Side-chain swaps in an antibody Fv designed against translation initiation factor IF-1

The target was translation initiation factor IF-1, whose residues appear without a prefix: MAKQDMIELDGVVVDTLPNAAFKVKLENGHEILAHVSGKIRMHHIRILPGDRVTVEISPYDLTRGRITFRRK

The starting Fv had heavy (H:) and light (L:) chains, each numbered sequentially: VH: QVQLVQSGAEMKKPGSSVKVSCKASGGTLIIFRIDWVRQAPGQGLEWMGGIIILFDDIKYAEKFQGRLTITADRATNTAYMELSSLRFEDTAIYYCARMIVFRVRNHDDDYWGQGTLVTVSS VL: DIVMTQSPLSLPVTPGEPASISCRSNQSEAPNGLRPKRNWYLQRPGQSPQVLIYFDSNRAPGVPDRFSGSGSGTDFTLKISRVEAEDVGVYYCMQYLEGIITFGPGTKVDIK

In silico complex, binder last:
């Protein structure tokens, strides 16, 4: 597996957590902790429970992800 | 270049089981979803089930729930399916496939094995 | 259960002319609002299937630009701008939703 082999899964935000973290239920049924990407912050996009998101996950840490896109 | 190579054709009796292997070369299966799809003679494609090996996330089509077992061996880069309680209508070509159903960065390719003919007859 | 239909089921074509295949699913999103992923496959005689279009409209590597895909909601379409002899085979639409894959019944494309 190459270092840049990132997995992108869609999911739904279940809850907000301290320190701008979010609990996301992925399309495969797993829940992960996710933080927003710099692009999300730069565009002032708010992430709320129920929002549909794309989460980028490293194959080396399946417990954490990065929210890179919010679907309207 | 990724290649999926499946085990050879099988002749089986009703009530028995068959196990089909799918070994990848030229790339890992582990971070991808691997699916099993069969095709009976003269018929269309029928999805049976799939696995995301890294997550150990397995899904079965309802029709095959209870008869189908999907496994993988990370050390050998090989996925398996086992179909039990075989019937005459299970005669088909069985394909494994690495299908594009979610993105893995820098990987936009779909790969199918060559197919494994399983014939169920008395 | 997700049901996929294709139209037409048989499509005789003349090389150089356009062709269009439609697919309809009875479900356009999961209860939680996630949307399906939708692909088109070609199976040439005696061969394994190959993807032509993934995620509605993206051409797979090596697929000629005469193939295009589009769709919204429950309906999606594969178009071939100018059919060539090598395009004969059976075309399947596919939907992926919450880990479940469903194939359409197939459209057999043959030269007239």
């Amino acid at each position: 597996m190459a270092k840049q082999d990132m997995i992108e899964l869609d999911g739904v935000v279940v809850d907000t957590l301290p320190n701008a973290a979010f609990k996301v239920k992925l399309e495969n049924g797993h829940e992960i902790l996710a933080h927003v990407s710099g692009k999300i912050r730069m565009h002032h996009i708010r992430i709320l429970p129920g929002d549909r998101v794309t989460v980028e996950i490293s194959p080396y840490d399946l417990t954490r992800g990065r929210i890179t896109f919010r679907r309207k | 270049q990724v290649q999926l190579v499946q085990s050879g054709a099988e002749m089986k009796k009703p009530g028995s089981s068959v196990k089909v292997s799918c070994k990848a070369s030229g790339g890992t299966l582990i971070i991808f979803r691997i699916d099993w799809v069969r095709q009976a003679p003269g018929q269309g494609l029928e999805w049976m089930g799939g696995i995301i090996i890294l997550f150990d996330d397995i899904k079965y089509a309802e029709k095959f729930q209870g008869r189908l077992t999907i496994t993988a061996d990370r050390a050998t880069n090989t996925a398996y399916m086992e179909l039990s309680s075989l019937r005459f209508e299970d005669t088909a070509i069985y394909y494994c496939a690495r299908m594009i159903v979610f993105r893995v960065r820098n990987h936009d390719d779909d790969y199918w094995g060559q197919g494994t003919l399983v014939t169920v007859s008395s | 259960d997700i049901v996929m239909t294709q139209s037409p089921l048989s499509l005789p074509v003349t090389p150089g002319e356009p062709a269009s295949i439609s697919c309809r699913s009875n479900q356009s999103e999961a209860p939680n609002g996630l949307r399906p992923k939708r692909n088109w496959y070609l199976q040439r005689p005696g061969q394994s299937p190959q993807v032509l279009i993934y995620f509605d409209s993206n051409r797979a590597p090596g697929v000629p630009d005469r193939f295009s895909g589009s769709g919204s909601g429950t309906d999606f379409t594969l178009k071939i701008s100018r059919v060539e002899a090598e395009d004969v085979g059976v075309y399947y639409c596919m939907q992926y939703l919450e880990g479940i894959i469903t194939f359409g019944p197939g459209t057999k494309v043959d030269i007239k």

All structures and changes in binding were computational predictions, and none was confirmed by measurement.

The first step made the swaps H:I52T/H:F102M/L:L34H/L:K37R, which lowered predicted affinity. In the starting design, H:I52 grazed N28, H:F102 lay against I7 and L9, L:L34 covered D10, G11, V12 and E27, and L:K37 formed salt bridges with D10 and E27. The variant could not be placed reliably on the target, so which contacts survived was unknown. The starting design remained the running best.

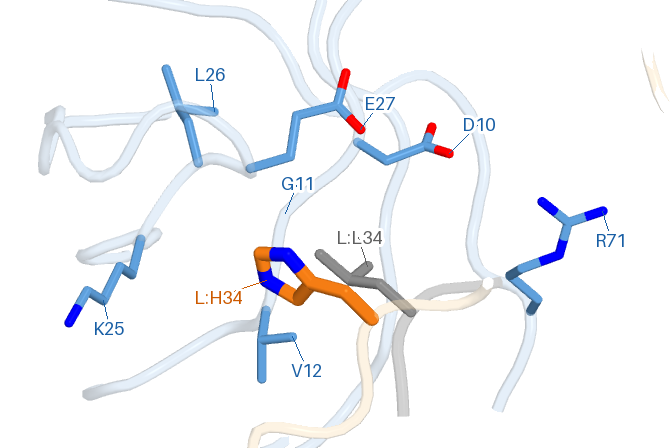
L:L34H is shown near D10, G11, V12 and E27, with the old side chain in gray, the new one in orange and target residues in blue. These views use one predicted model apiece and draw its polar contacts as dashes; the text follows the consensus of the predictions, so the two can differ.

Predicted binding after H:F55S/H:F102L was far weaker. The two phenylalanines had shared a hydrophobic patch, H:F55 touching L9 and L62 and H:F102 touching I7 and L9. No dependable model of the new complex emerged, but a small polar serine and a shorter leucine would plausibly cover that patch less well.

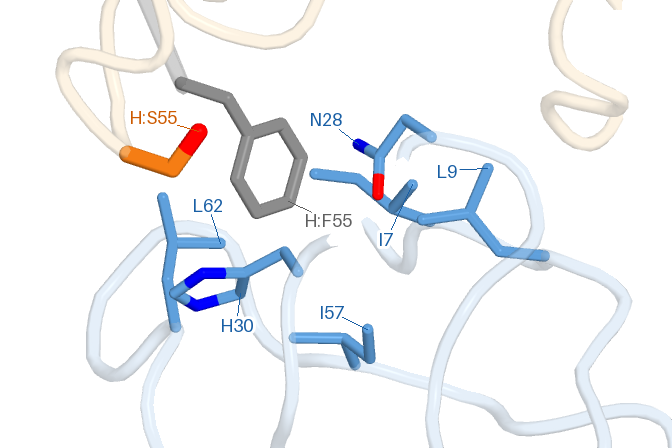
H:F55S is shown with target residues I7, L9, H30 and L62.

Carrying H:F102K/H:V104I, the Fv was predicted to be a much weaker binder than the running best. H:V104 had only brushed M6, whereas the lysine introduced a charge where a ring had met I7 and L9. That mismatch seemed the likelier cause, although the variant's placement was too uncertain to show it.

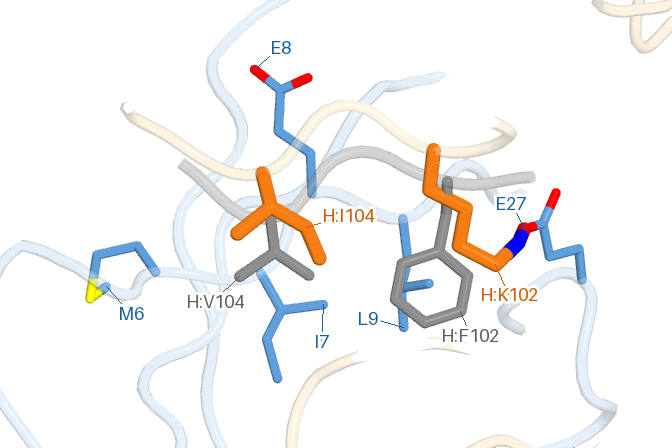
H:F102K/H:V104I is shown along target residues M6 to L9.

H:V104L/H:H107T seemed to diminish computed affinity. The leucine reached I7, improving on the valine's marginal contact with M6, but the threonine lost the hydrogen bond from H:H107 to D5 and found no other partner. Either the missing bond or the added bulk could have outweighed the new contact.

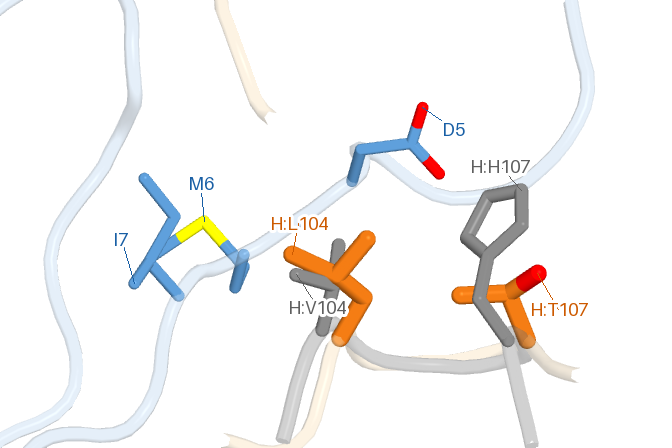
H:V104L/H:H107T is shown beside target residues D5, M6 and I7.

Carrying H:D56G/L:L34F, the binder was expected to attach with about equal firmness. Neither residue at H:56 engaged the target steadily. L:F34 kept the leucine's contacts with D10, G11, V12 and E27 and added L26, suggesting room for a larger hydrophobic group. The swaps were not carried forward.

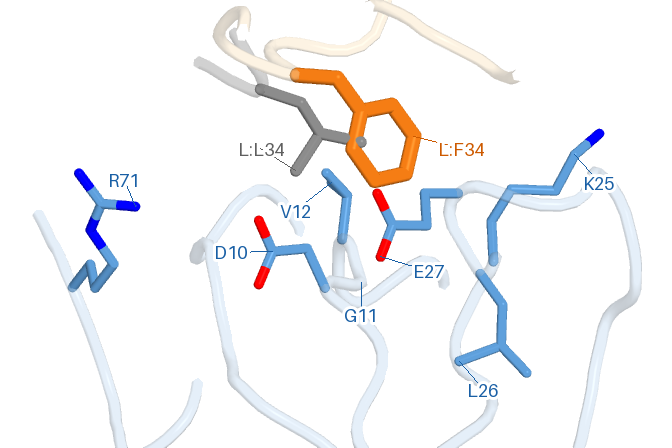
L:L34F is shown among target residues D10, V12, L26 and E27.

The next step, H:F55L/H:R103H/H:R105K/L:R35L, kept predicted affinity roughly unchanged. H:L55 held L62 but lost L9. H:H103 retained the backbone hydrogen bond to E8 and added another bond to it, while H:K105 retained its backbone bond to M6 and salt bridge with E56, though it stopped resting on M6. Like-charge pairings of H:R105 with R66 and L:R35 with R71 disappeared, and L:L35 met R52. Further contacts appeared at E27 and N28. Gains and losses may have cancelled, and the running best stood.

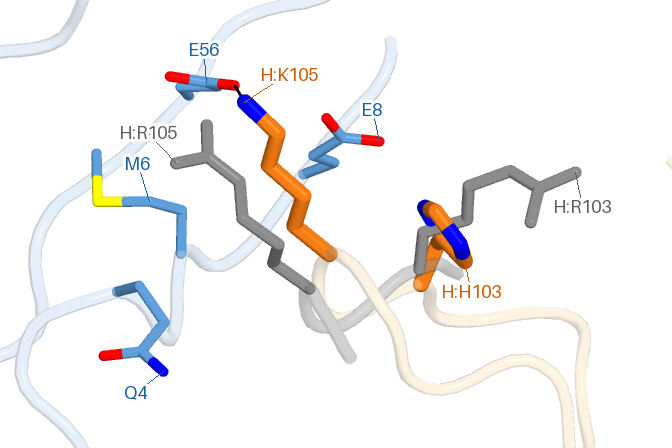
H:R103H/H:R105K is shown with target residues M6, E8 and E56.

Modelled binding after H:V104I/L:N32Y/L:R35N/L:Y96L was weaker. L:N32 had rested on V12, H:V104 and L:Y96 had skimmed M6 and E27 respectively, and L:R35 had sat near the similarly charged R71. Removing that charge might have been expected to help, but without a trustworthy structure the result could not be traced to any one swap.

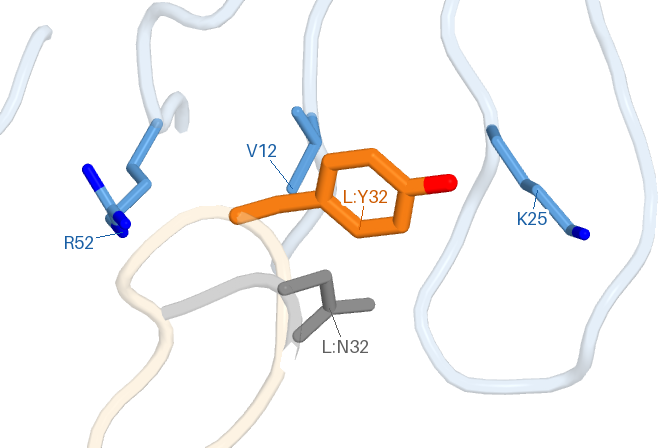
L:N32Y is shown near target residues V12, K25 and R52, with the variant laid onto the earlier design's pose.

Carrying H:I52F/H:D57T, the Fv was predicted to be a stronger binder than the running best. Where H:I52 had scarcely reached N28, the phenylalanine settled against both N28 and L9. H:T57, like the aspartate before it, only grazed N28. Fuller burial of hydrophobic L9 offered a plausible explanation, though neither swap was tested alone. Both were carried forward in the new running best.

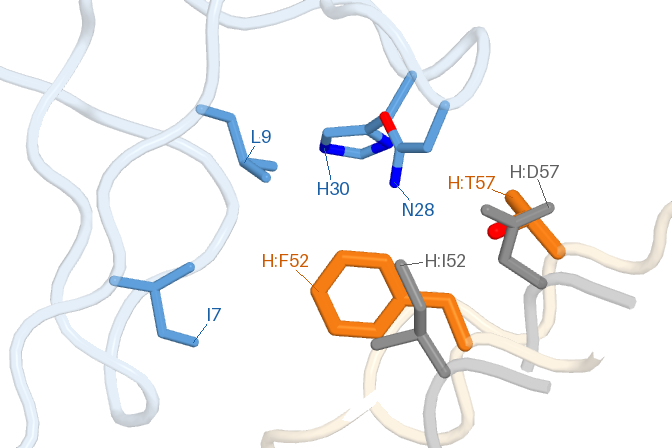
H:I52F/H:D57T is shown with target residues I7, L9, N28 and H30.

H:F55Y/H:F102H appeared to reduce predicted affinity. The tyrosine preserved the contacts that H:F55 now made with L9, H30 and L62. The histidine kept L9 but lost I7, and H:F52 came away from N28. Both swaps made a ring more polar, which probably suited this largely nonpolar surface poorly.

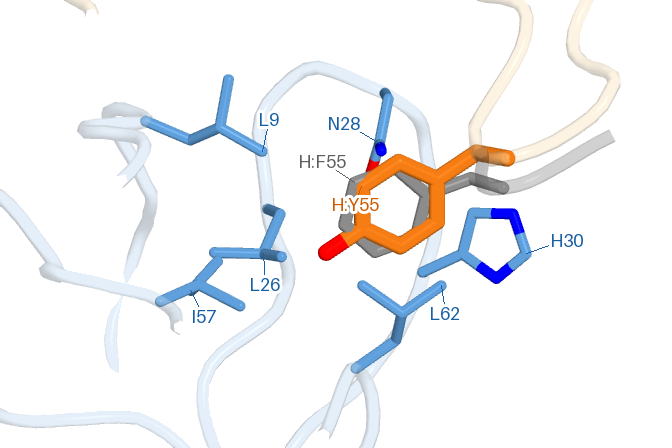
H:F55Y is shown among target residues L9, H30, I57 and L62.

With H:R105M/H:H107R/L:L34T/L:E98Y, the binder was expected to attach far less firmly. H:M105 kept its contacts with M6 but lost the E56 salt bridge. L:T34 barely reached G11 and V12 and gave up D10 and E27, and H:I31 lost I7. A salt bridge from H:R107 to D5, replacing a hydrogen bond, and closer contact between L:Y98 and E27 did not compensate. The surface uncovered at L:34 may have contributed.

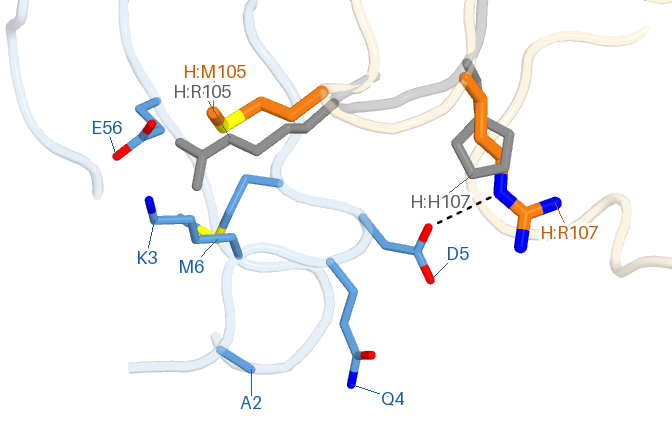
H:R105M/H:H107R is shown with target residues D5, M6 and E56.

The effect of L:E29G/L:L34D was to lower predicted affinity. Position L:29 had no lasting contact before or after. L:D34 left the leucine's patch for salt bridges with R52 and R71, while L:N32 lost V12 and L:G33 lost its backbone hydrogen bond to R52. Exposed ion pairs compete with water, and here they apparently failed to replace the loop's close fit.

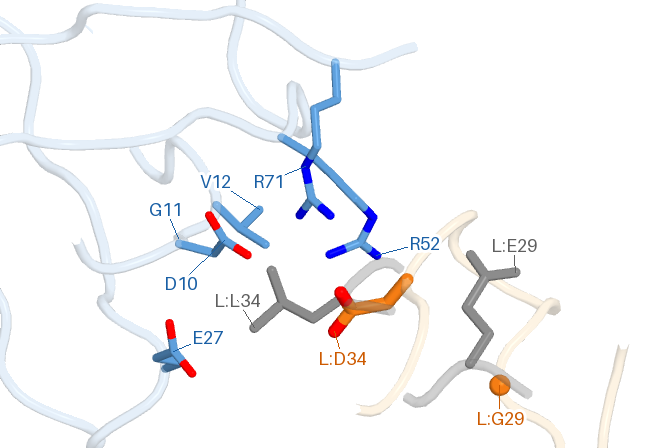
L:E29G/L:L34D is shown with target residues D10, V12, R52 and R71.

Computed binding after H:D110E/L:G99M was stronger. L:G99 had hardly touched E27, whereas methionine supplied a flexible side chain that lay against N28. L:Y96 also closed onto E27 and hydrogen-bonded to it, while L:K37 lost its bridge to that residue. H:110 made no steady contact in either form, although an indirect contribution could not be excluded. This variant became the running best.

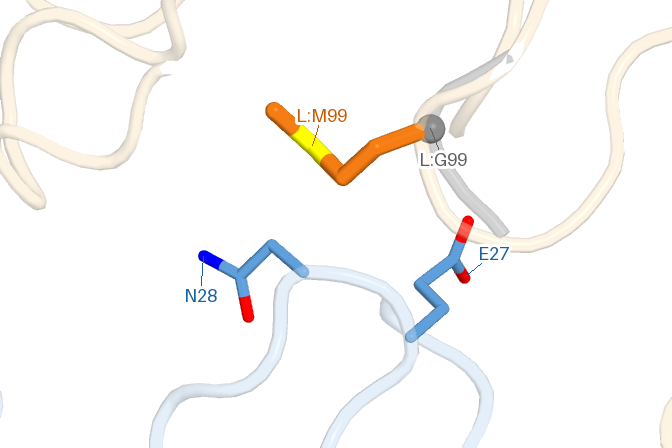
L:G99M is shown beside target residues E27 and N28.

Carrying H:F55Y/H:V104M/L:E29D/L:Y96S, the Fv was modelled as a weaker binder than the running best. The serine abandoned the tyrosine's hold on E27, though L:K37 regained its bridge there. H:Y55 kept the same neighbours, L:D29 preserved a salt bridge that L:E29 had by then formed with R52, and H:M104 spread over D5, M6 and I7. These mixed changes pointed to no single cause.

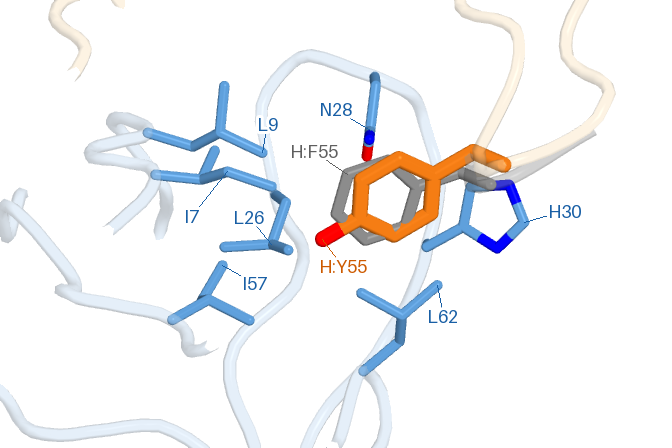
H:F55Y is shown with target residues I7, L9, H30 and L62.

H:F52Q/H:F102R seemed to diminish modelled affinity. The glutamine exchanged packing against L9 and N28 for a hydrogen bond to N28. The arginine kept L9 and bridged to E27 but released I7, which H:F55 picked up. The new polar interactions were apparently worth less than aromatic cover of the hydrophobic patch.

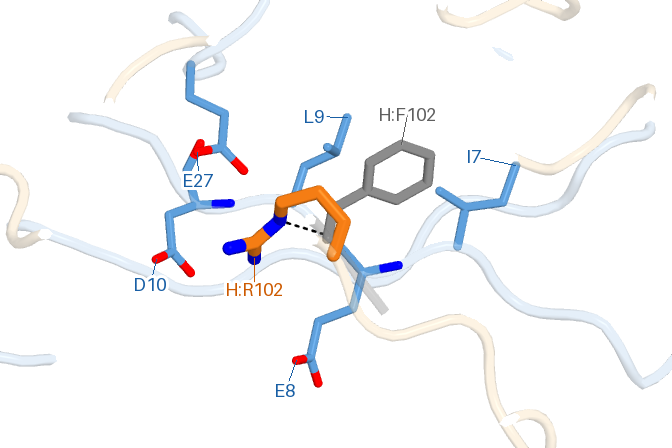
H:F102R is shown near target residues I7, L9 and E27.

With H:R33E/H:R105G/L:P36A/L:E98Q, the binder was expected to attach more firmly. H:G105 gave up packing against M6 and salt bridges with E8 and E56, yet kept the backbone hydrogen bond to M6. The other swapped positions had little or no target contact before or after. Elsewhere, H:F52 gained I7, H:F55 gained I57, and L:K37 recovered E27 as L:Y96 let it go. The loops may have settled more closely onto the hydrophobic patch, but the contacts did not reveal which swap was responsible. All four entered the running best.

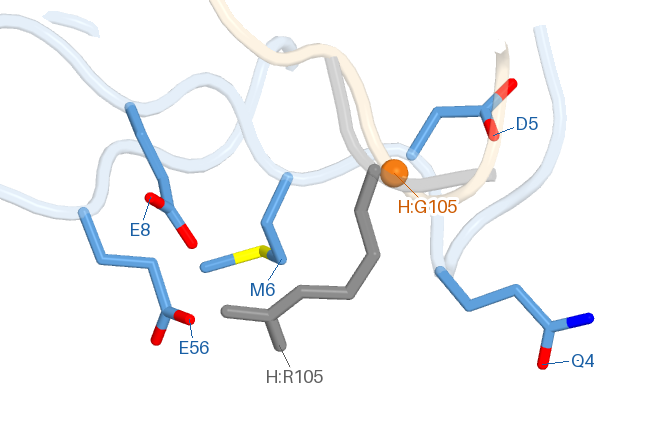
H:R105G is shown with target residues M6, E8 and E56.

The step H:D56G/H:R103K/H:V104I/H:H107Y lowered predicted affinity. The swapped positions kept their existing contacts, H:K103 added a salt bridge with E8, and H:I104 and H:Y107 both leaned on D5, while H:56 stayed uninvolved. The only loss was between H:I31 and I7, so the contacts explained the outcome poorly.

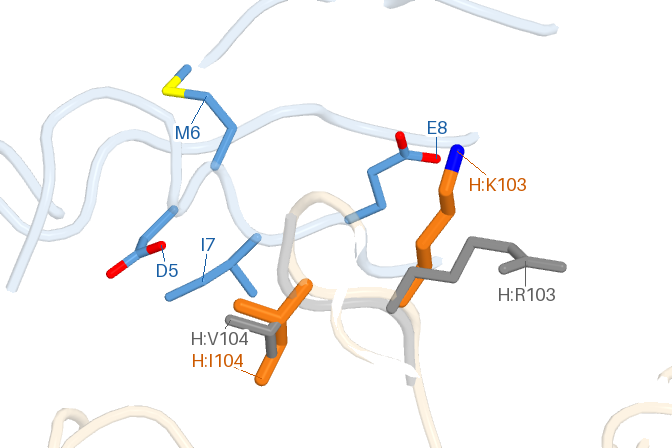
H:R103K/H:V104I is shown along target residues D5 to E8.

Predicted binding after H:V104R/L:N32Y was much weaker. H:V104 had come to rest against I7, and the arginine traded this for a hydrogen bond to the backbone of Q4. L:Y32 still touched V12, but L:L34 lost a contact with R52 and the positive L:R35 drew near that arginine. Both a long charged side chain at H:104 and a disturbed light-chain loop could have been costly.

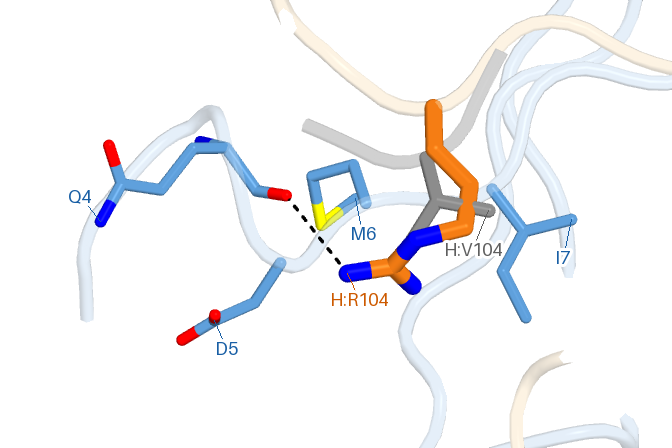
H:V104R is shown along target residues Q4 to I7.

Carrying H:F102L/L:K37V, the Fv was predicted to be a far weaker binder than the running best. The leucine reached L9 but not I7, and the valine forfeited the salt bridges with D10 and E27. Around R52, L:E29 gained a bridge, L:L34 lost contact and L:R35 brought a like charge close. Weakening a hydrophobic and an electrostatic anchor together probably accounted for the large drop.

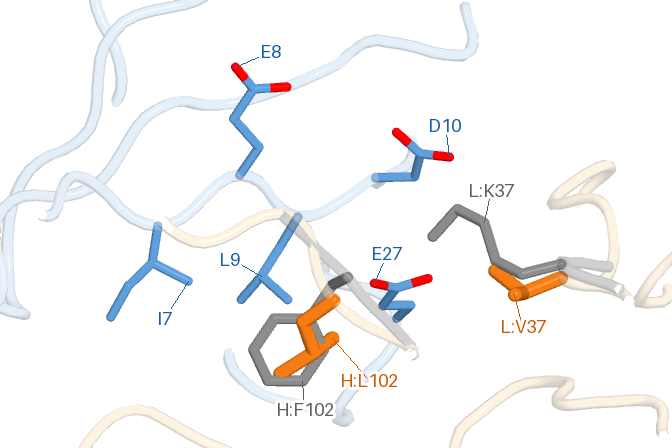
H:F102L/L:K37V is shown with target residues I7, L9, D10 and E27.

The best design overall thus carried H:R33E/H:I52F/H:D57T/H:R105G/H:D110E/L:P36A/L:E98Q/L:G99M. Its interface was modelled with confidence, and it was predicted to bind far better than the starting design. Its sequence was: VH: QVQLVQSGAEMKKPGSSVKVSCKASGGTLIIFEIDWVRQAPGQGLEWMGGIFILFDTIKYAEKFQGRLTITADRATNTAYMELSSLRFEDTAIYYCARMIVFRVGNHDDEYWGQGTLVTVSS VL: DIVMTQSPLSLPVTPGEPASISCRSNQSEAPNGLRAKRNWYLQRPGQSPQVLIYFDSNRAPGVPDRFSGSGSGTDFTLKISRVEAEDVGVYYCMQYLQMIITFGPGTKVDIK

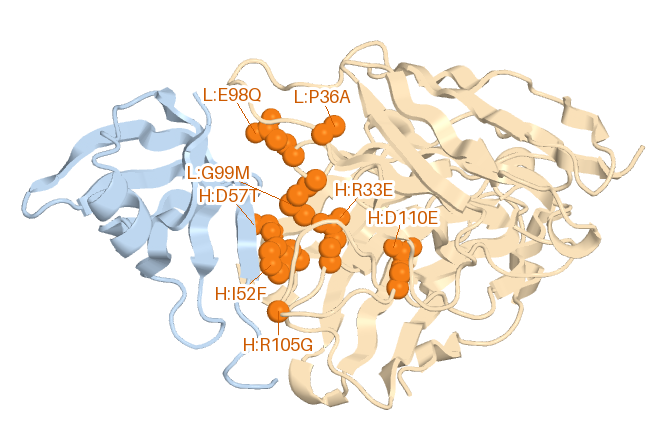
The whole final complex is shown with the target in pale blue, the binder in pale orange and the side chains that differ from the start as orange spheres.

Because swaps always came in groups, the preferences of single positions remained inferences. The predictions most clearly favored nonpolar aromatic cover of the target's I7, L9, I57 and L62, supplied by H:F52, H:F55 and H:F102 and flanked by H:I31 and H:L54. Every variant that replaced H:F102 fared worse, as did those with serine or tyrosine at H:55, where leucine was tolerated. Alongside this patch, H:103 and H:105 paired with E8 and M6 through backbone hydrogen bonds, and glycine sufficed at H:105. Valine at H:104 and a histidine bonded to D5 at H:107 were favored over every alternative tried.

On the light chain, the predictions favored leucine or phenylalanine at L:34 over D10 to V12, lysine at L:37 facing the acidic D10 and E27, and methionine at L:99 against N28. They weighed against polar residues at L:34, tyrosine at L:32 and extra bulk at H:104, and above all against giving up hydrophobic cover to gain a salt bridge or hydrogen bond.